A site made mostly of loops poses an awkward chemical problem: a binder must cover exposed hydrophobic side chains while leaving the charges and backbone polar groups among them satisfied. Here that site lies on a DUF4156 domain-containing protein from Burkholderiales, and the binder is a helical miniprotein of 75 residues.

Target sequence: MNKYTAFTCLSAVLLCGCANSFLKPAAGSERVLLMKSNQVTHCQSLGKVNVNVITKVGIYNRDADAVEANLLQLGQNNAVELGGDTLVKDVTPEFGKQIYAVYKCKR

Starting binder: GPSHSSEEEKEEIRRDTREIFRENENNKEMLLQIVQELAEPFGPGHAEAFAEVMRLIRAGDIDAAAEALIEIQLQ

Predicted structure:
């Protein structure tokens, strides 16, 4: 039946929209703030996310600012999925990888 | 200058570009962003060549996209 086909497609889109490495801004991601650890002492911790991006193609190395912007966007997309509104940088394992701690600070 | 360094650089471009595209063949949005980024320092004279790379990525022809991008980089 046609109505069940639409429901099935929506479910598949939601699974694909879990923002593994998808750079398209998720709805609401633009409102996720990057803060320092001392600014989230009263917030609910929602866990951590580990994101990574491509840093080089051939002999072309990406600008650090472009890499950092992509990592932040991925962090913001993941934060929305967790119901969070705030990120704090945690461990930076290497260039092109970032762990963010996710918080919900708004009541 | 020495042809060895130039040829070694060309082989690195081929190897790395193919590897990146293969490893990310299911991440078209990431590949499109990176290709757009790379196009900027090449300038507007290469716009059609980069548009073809992006068309190939959107069509799912990731191997051909990588080869087309290698060709631009080796010029």
């Amino acid at each position: 039946m046609n109505k069940y086909t639409a429901f099935t497609c929506l479910s598949a889109v939601l699974l694909c929209g879990c923002a593994n490495s998808f750079l398209k801004p998720a709805a609401g991601s633009e409102r996720v703030l990057l803060m320092k650890s001392n600014q989230v002492t009263h917030c609910q911790s929602l866990g951590k996310v580990n994101v990574n991006v491509i840093t080089k193609v051939g002999i072309y190395n990406r600008d650090a600012d472009a890499v950092e912007a992509n990592l932040l966007q991925l962090g913001q997309n993941n934060a929305v999925e967790l119901g969070g509104d705030t990120l704090v940088k945690d461990v930076t394992p290497e260039f092109g990888k970032q762990i963010y701690a996710v918080y919900k600070c708004k009541r | 200058g020495p042809s060895h360094s130039s040829e070694e650089e060309k082989e690195e471009i081929r190897r790395d570009t193919r590897e990146i595209f293969r490893e990310n063949e299911n991440n078209k949005e990431m590949l499109l962003q990176i290709v757009q980024e790379l196009a900027e320092p090449f300038g507007p004279g290469h716009a059609e060549a980069f548009a073809e790379v992006m068309r190939l990525i959107r069509a799912g022809d990731i191997d051909a996209a990588a080869e087309a991008l290698i060709e631009i980089q080796l010029q």

Every structure and every verdict on binding below comes from computation, not from experiment. Substitutions are always in the binder, and each mutant is made from and compared with the running best, initially the starting design.

What does I34W do in the binder's second helix? The predicted effect is strongly negative. Binder I34 rests against target I54, V57 and R62, whereas the mutant cannot be placed reliably on the target. The indole is probably too bulky for this space.

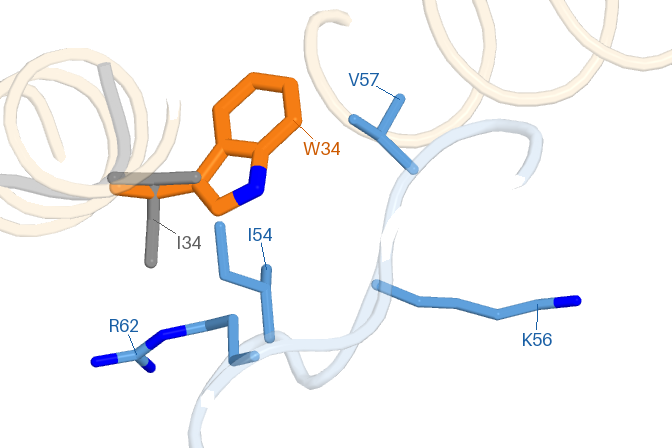
I34W beside target I54, K56, V57 and R62, with the old side chain gray, the new one orange and target residues blue. Each close-up shows one of several predicted models, with close polar atoms joined by dashes; some don't hold up in repeat predictions, and the text doesn't count them.

How does E37Y, a turn further along, fare? It is predicted to be very harmful. Binder E37 forms a salt bridge with target R62, which a neutral tyrosine cannot reproduce. That loss is a plausible cause, although the mutant's binding geometry is uncertain.

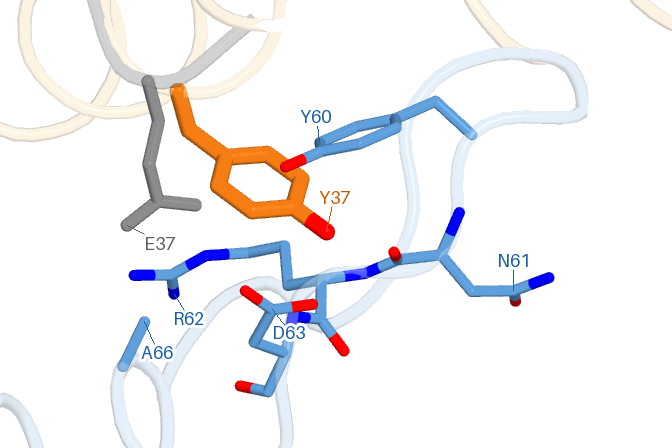
E37Y laid onto the earlier pose, near target Y60, R62 and D63.

What happens when N27V is combined with Q73N? The mutant is far less likely to bind, by the model. Binder N27, in a loop, hydrogen-bonds to target S21, while binder Q73, in the fourth helix, only grazes target V57, G58 and I59. Valine's side chain cannot make that hydrogen bond, but with paired substitutions and no dependable structure, the cause stays open.

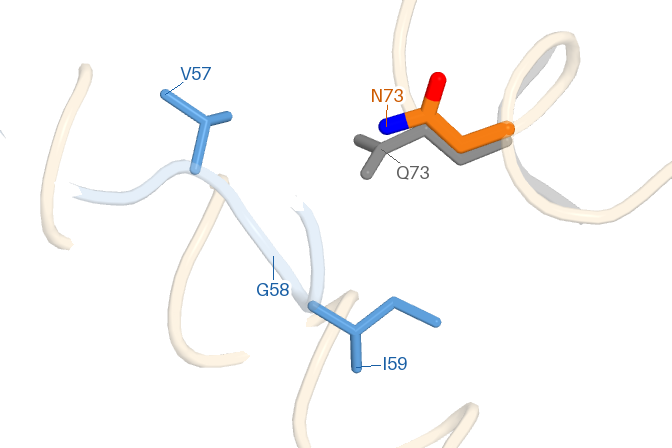
Q73N overlaid on the earlier pose, beside target V57, G58 and I59.

Does the charge reversal E29R matter? It is predicted to destabilize the complex. Binder E29 just brushes target L23 and K24, and the mutant finds no convincing placement. An arginine near that lysine may be repelled.

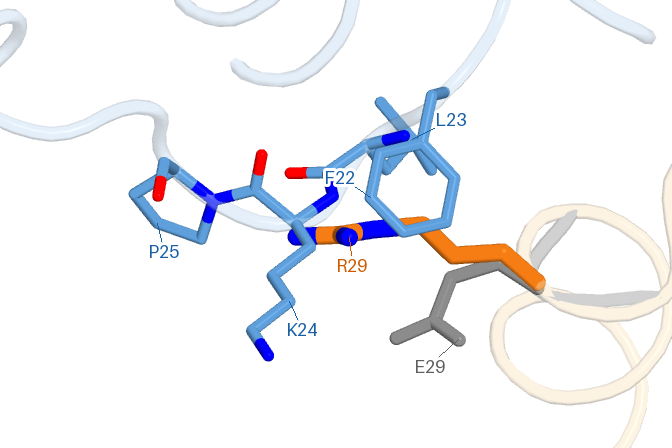
E29R superimposed on the earlier pose, near target F22, L23 and K24.

What if E37D shortens the binder's acidic side chain? The predicted effect is negative, and the bound arrangement becomes uncertain. Aspartate keeps the charge but is a methylene shorter, suggesting that the salt bridge to target R62 also depends on reach.

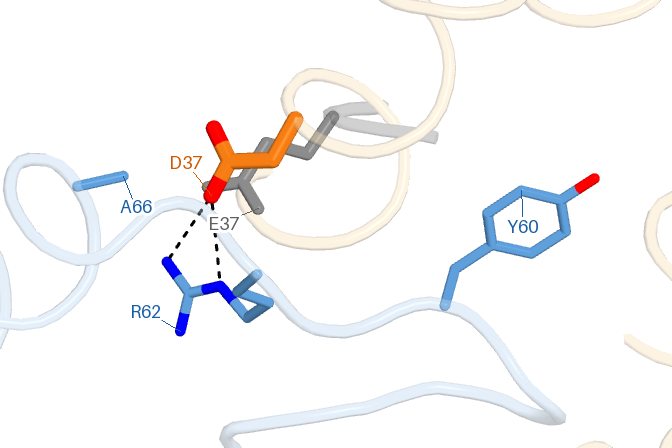
E37D with target Y60, R62 and A66.

How does the first helix respond to I13W? The substitution is predicted to be harmless, with no clear gain, and is not kept. Binder I13 lies against target I59, and tryptophan covers target G58 too. Changes elsewhere may cancel: binder E37 gains a hydrogen bond to target Y60, for example, while binder E12 loses its salt bridge to target K56.

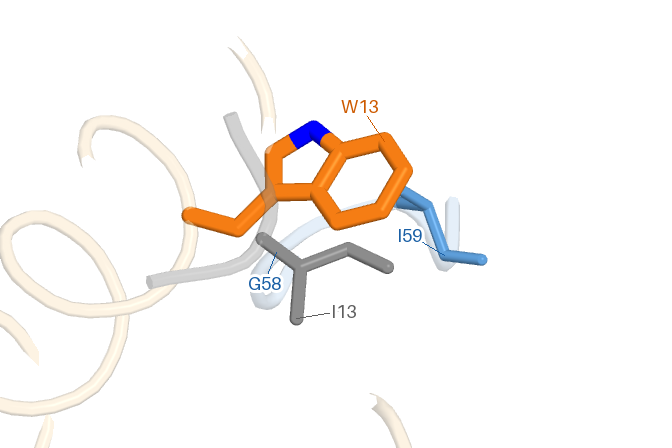
I13W next to target G58 and I59.

What comes of pairing D16I with M30R? Together they are predicted to destabilize the complex severely, and no trustworthy structure emerges. Binder D16 hydrogen-bonds to the backbone of target G58, and binder M30 nestles among target L23, V53 and I54. The mutant removes a polar partner and puts charge into a hydrophobic patch; either could be responsible.

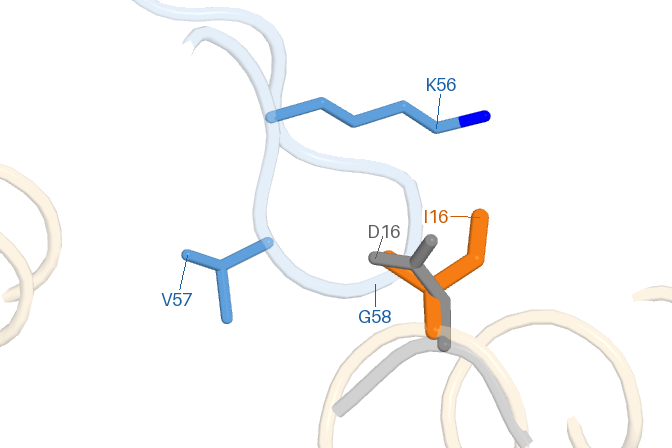
D16I laid onto the earlier pose, with target K56, V57 and G58.

What does I34E do, given that target R62 is nearby? It is predicted to be very harmful. The isoleucine also touches target I54 and V57, so burying a carboxylate here probably costs more than any attraction to the arginine repays. The mutant's own contacts cannot be assigned with confidence.

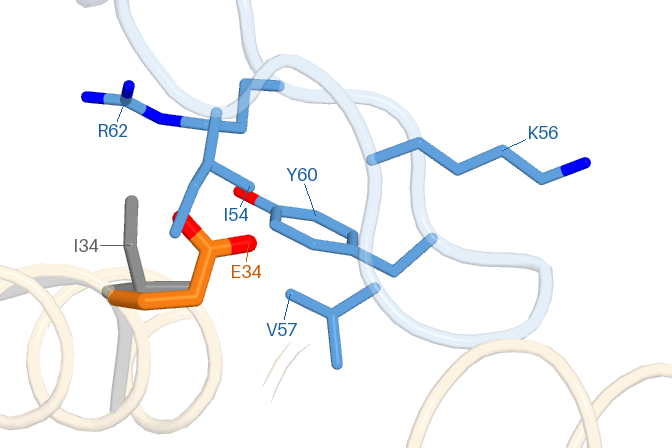
I34E overlaid on the earlier pose, among target I54, V57, Y60 and R62.

Where does the combination of M30N and E37N lead? This mutant is much less likely to bind, by the model, and its position on the target is unclear. Asparagine is shorter and more polar than the methionine that rests on target L23, V53 and I54, and it lacks the charge with which glutamate pairs with target R62. Both changes could contribute, but their effects cannot be separated here.

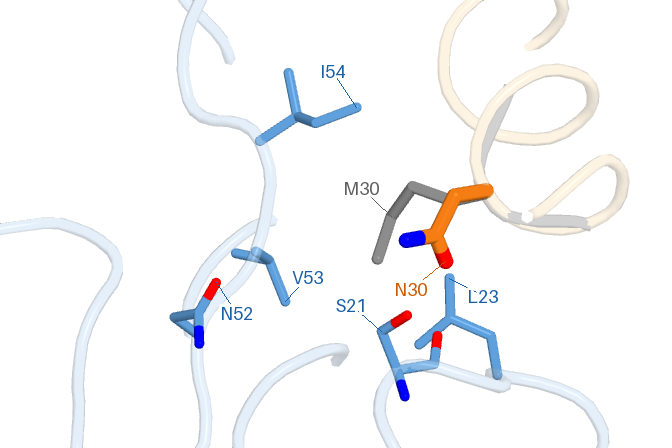
M30N superimposed on the earlier pose, near target L23, V53 and I54.

What if I34V removes a single carbon from the binder's isoleucine? The predicted effect is strongly positive, and this mutant becomes the running best. Valine retains the contacts with target I54, V57 and R62. Binder L32 and Q36 now meet target F22, and binder Q33 hydrogen-bonds to its backbone, while binder E9 and E12 let go of target I59 and K56, respectively. A smaller hydrophobic side chain may let the second helix settle more snugly.

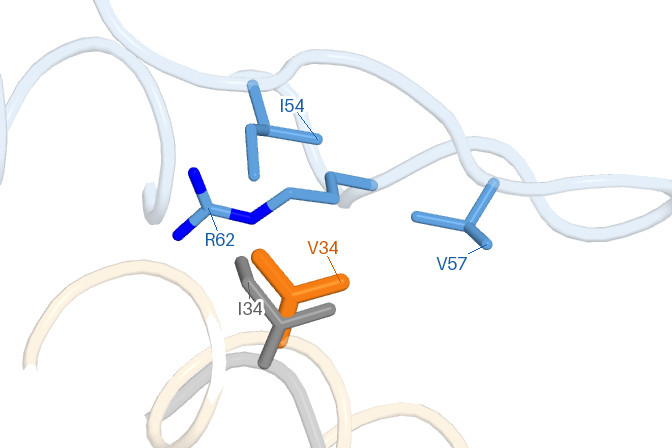
I34V with target I54, V57 and R62.

With V34 in the binder, what does L38K bring? The mutant is far less likely to bind, by the model. Both leucine and lysine lie against target Y60, so the contacts alone do not explain this. Partly burying a charge is a possible cost.

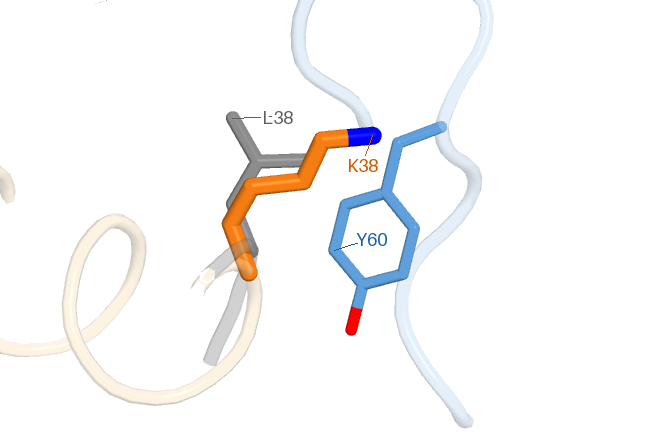
L38K beside target Y60.

What about P41K, further along the second helix? It is predicted to stabilize the complex and is carried forward. Proline has no persistent target contact, but lysine lies against target Y60 and forms a salt bridge with target D63. Binder Q73 also gains contact with target I59. Lysine seems suited here because its hydrocarbon stem can cover the ring while its charged tip finds a partner.

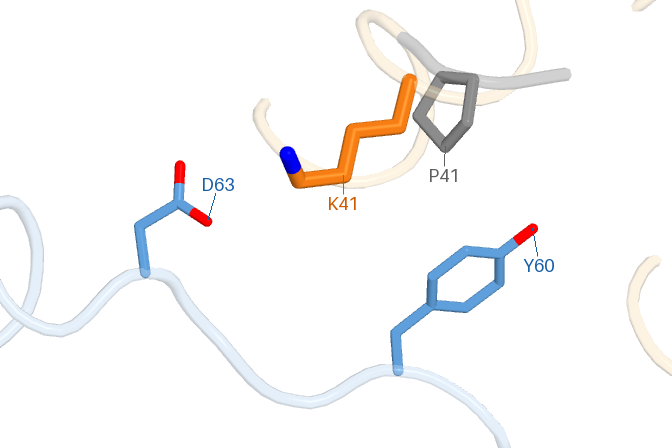
P41K with target Y60 and D63.

How does an aromatic ring, introduced by E29Y, compare? The predicted effect is negative. In the running best, binder E29 touches target F22, and tyrosine does too. However, binder K41 loses its salt bridge to target D63, and binder I13 parts from target G58, so the cost may be indirect.

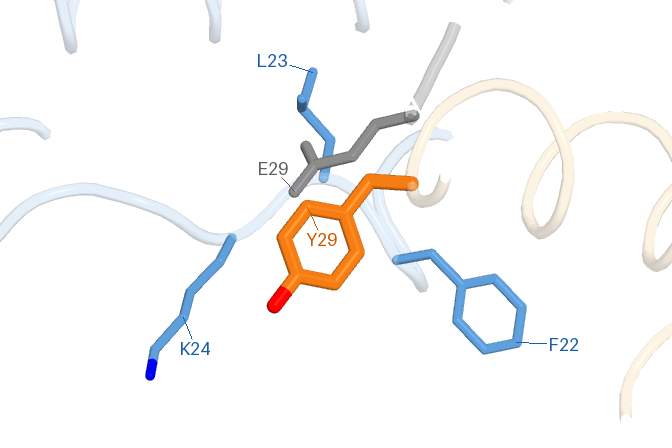
E29Y near target F22, L23 and K24.

What do N24F and K41Q do together? The predicted effect is neutral, so the running best stands. Binder N24 touches target I54, and phenylalanine extends that contact to target N52 and V53. Glutamine stays against target Y60 but lacks the salt bridge to target D63. A gain may offset a loss, or both may matter little.

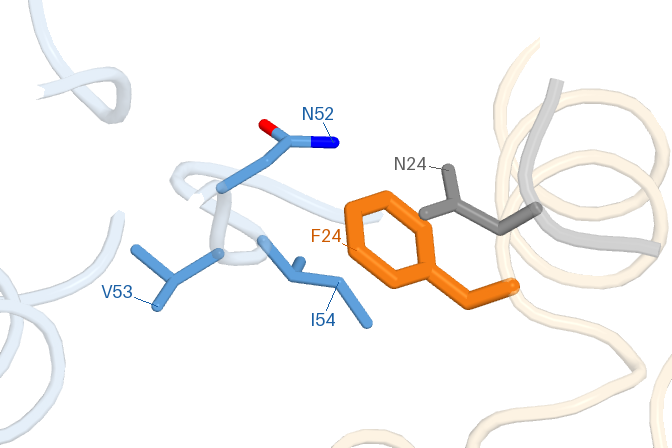
N24F alongside target N52, V53 and I54.

What follows from M30W alone? It is predicted to destabilize the complex greatly. Binder M30 sits against target V53 and I54; tryptophan touches target L23 and I54 and hydrogen-bonds to target N70. The binder shifts, and its D16, T17 and N24 lose contacts with target K56, V57 and I54, respectively. The large ring appears to fit only at the first helix's expense.

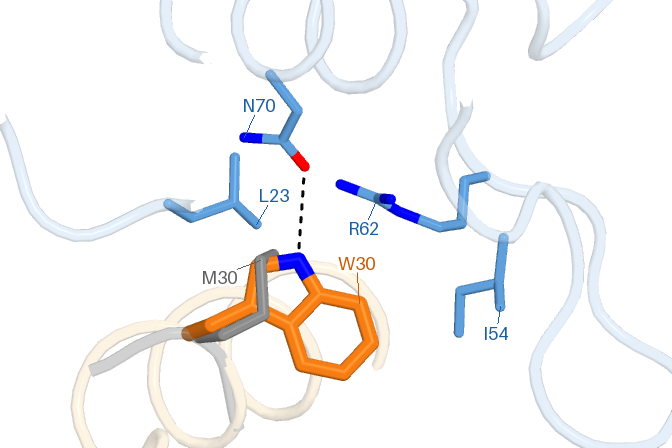
M30W with the old binder laid onto the new pose, near target L23, I54, R62 and N70.

How does tryptophan behave in L32W? This substitution is predicted to be harmful. Leucine leans on target F22, whereas tryptophan makes no lasting target contact. Binder E29 also loses touch with target F22, and binder Q33 loses its hydrogen bond to that residue's backbone, suggesting that leucine helps organize this patch.

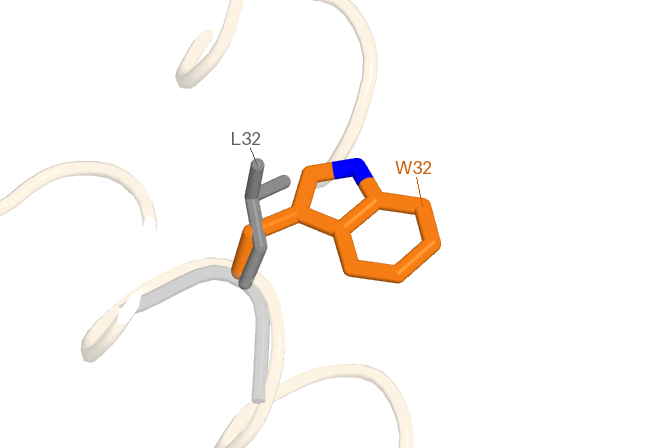
L32W with the old binder laid onto the new pose and no target residue close enough to draw.

What does trimming a side chain with E37A do? The predicted effect is strongly negative. Alanine loses the salt bridge to target R62 and offers no steady contact in return. Hydrogen bonds from binder Q33 and Q73 to the target backbone also disappear, so the glutamate may steady the wider interface.

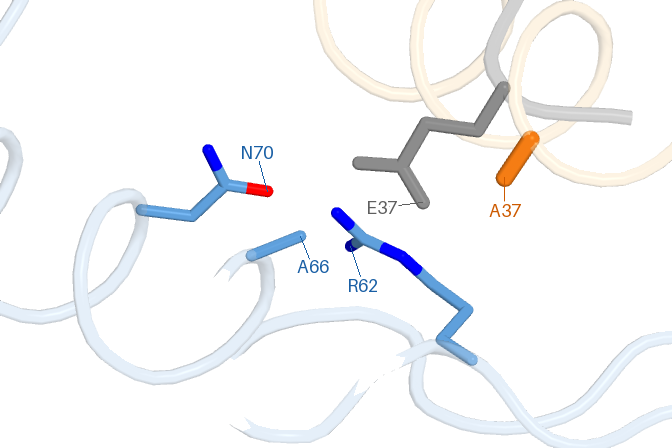
E37A with target R62, A66 and N70.

How do Q36H and L38M fare as a pair? They are predicted to be helpful, and both join the running best. Histidine keeps glutamine's contact with target F22 but not with target N20, and methionine takes leucine's place against target Y60. Binder E29 gains contact with target L23 and a hydrogen bond to the backbone of target K24, while binder I13 and V34 lose contact with target G58 and V57, respectively. Neither substitution can be credited alone.

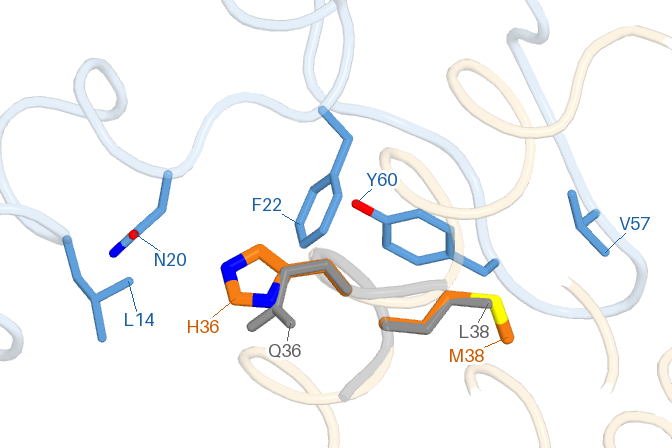
Q36H and L38M with target N20, F22, V57 and Y60.

Does S5F, near the binder's N-terminus, make a difference? It is predicted to be harmless but no improvement, and is not kept. Serine has no regular partner on the target, while phenylalanine reaches target I59; binder E29 meanwhile loses contact with target L23. A contact from a presumably flexible loop may be worth little.

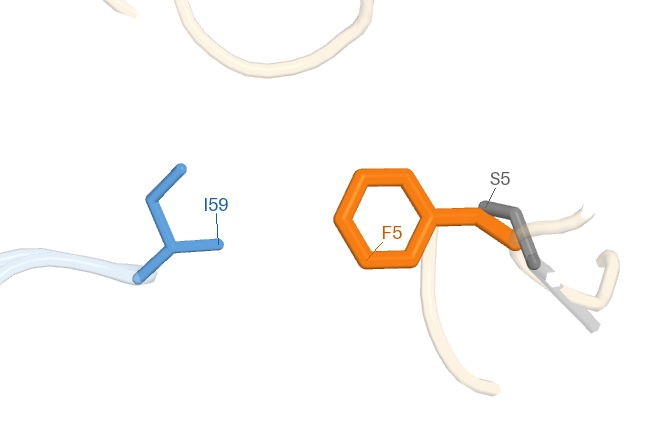
S5F beside target I59.

The best design overall carries I34V, Q36H, L38M and P41K, and by the model it is far more likely to bind than the start.

Its sequence: GPSHSSEEEKEEIRRDTREIFRENENNKEMLLQVVHEMAEKFGPGHAEAFAEVMRLIRAGDIDAAAEALIEIQLQ

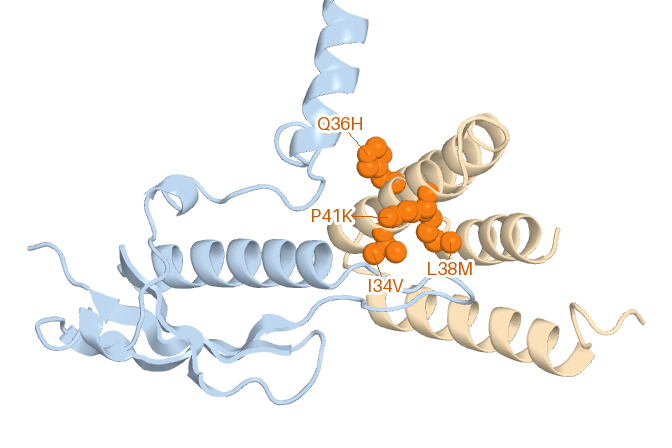
The whole final complex, with the target pale blue, the binder pale orange and side chains that differ from the start as orange spheres.

The predictions favor an interface carried by the binder's second helix. Position 34 wants a small hydrophobic side chain against target I54 and R62, with valine the best of those tried. Position 37 wants glutamate, apparently for both its charge and its reach to target R62. Target Y60 is best covered by leucine or methionine at binder position 38, with lysine at 41 reaching on to target D63, though that salt bridge may be dispensable.

Around this core, the predictions favor keeping binder M30 against target V53 and I54, binder L32 against target F22, and binder E29 near target K24. Binder D16, Q33 and Q73 supply hydrogen bonds to the target's loop backbone, although none is tested alone. The model disfavors tryptophan at binder positions 30, 32 and 34, glutamate at 34 and lysine at 38, while extra aromatic bulk at 5 or 13 brings no predicted gain.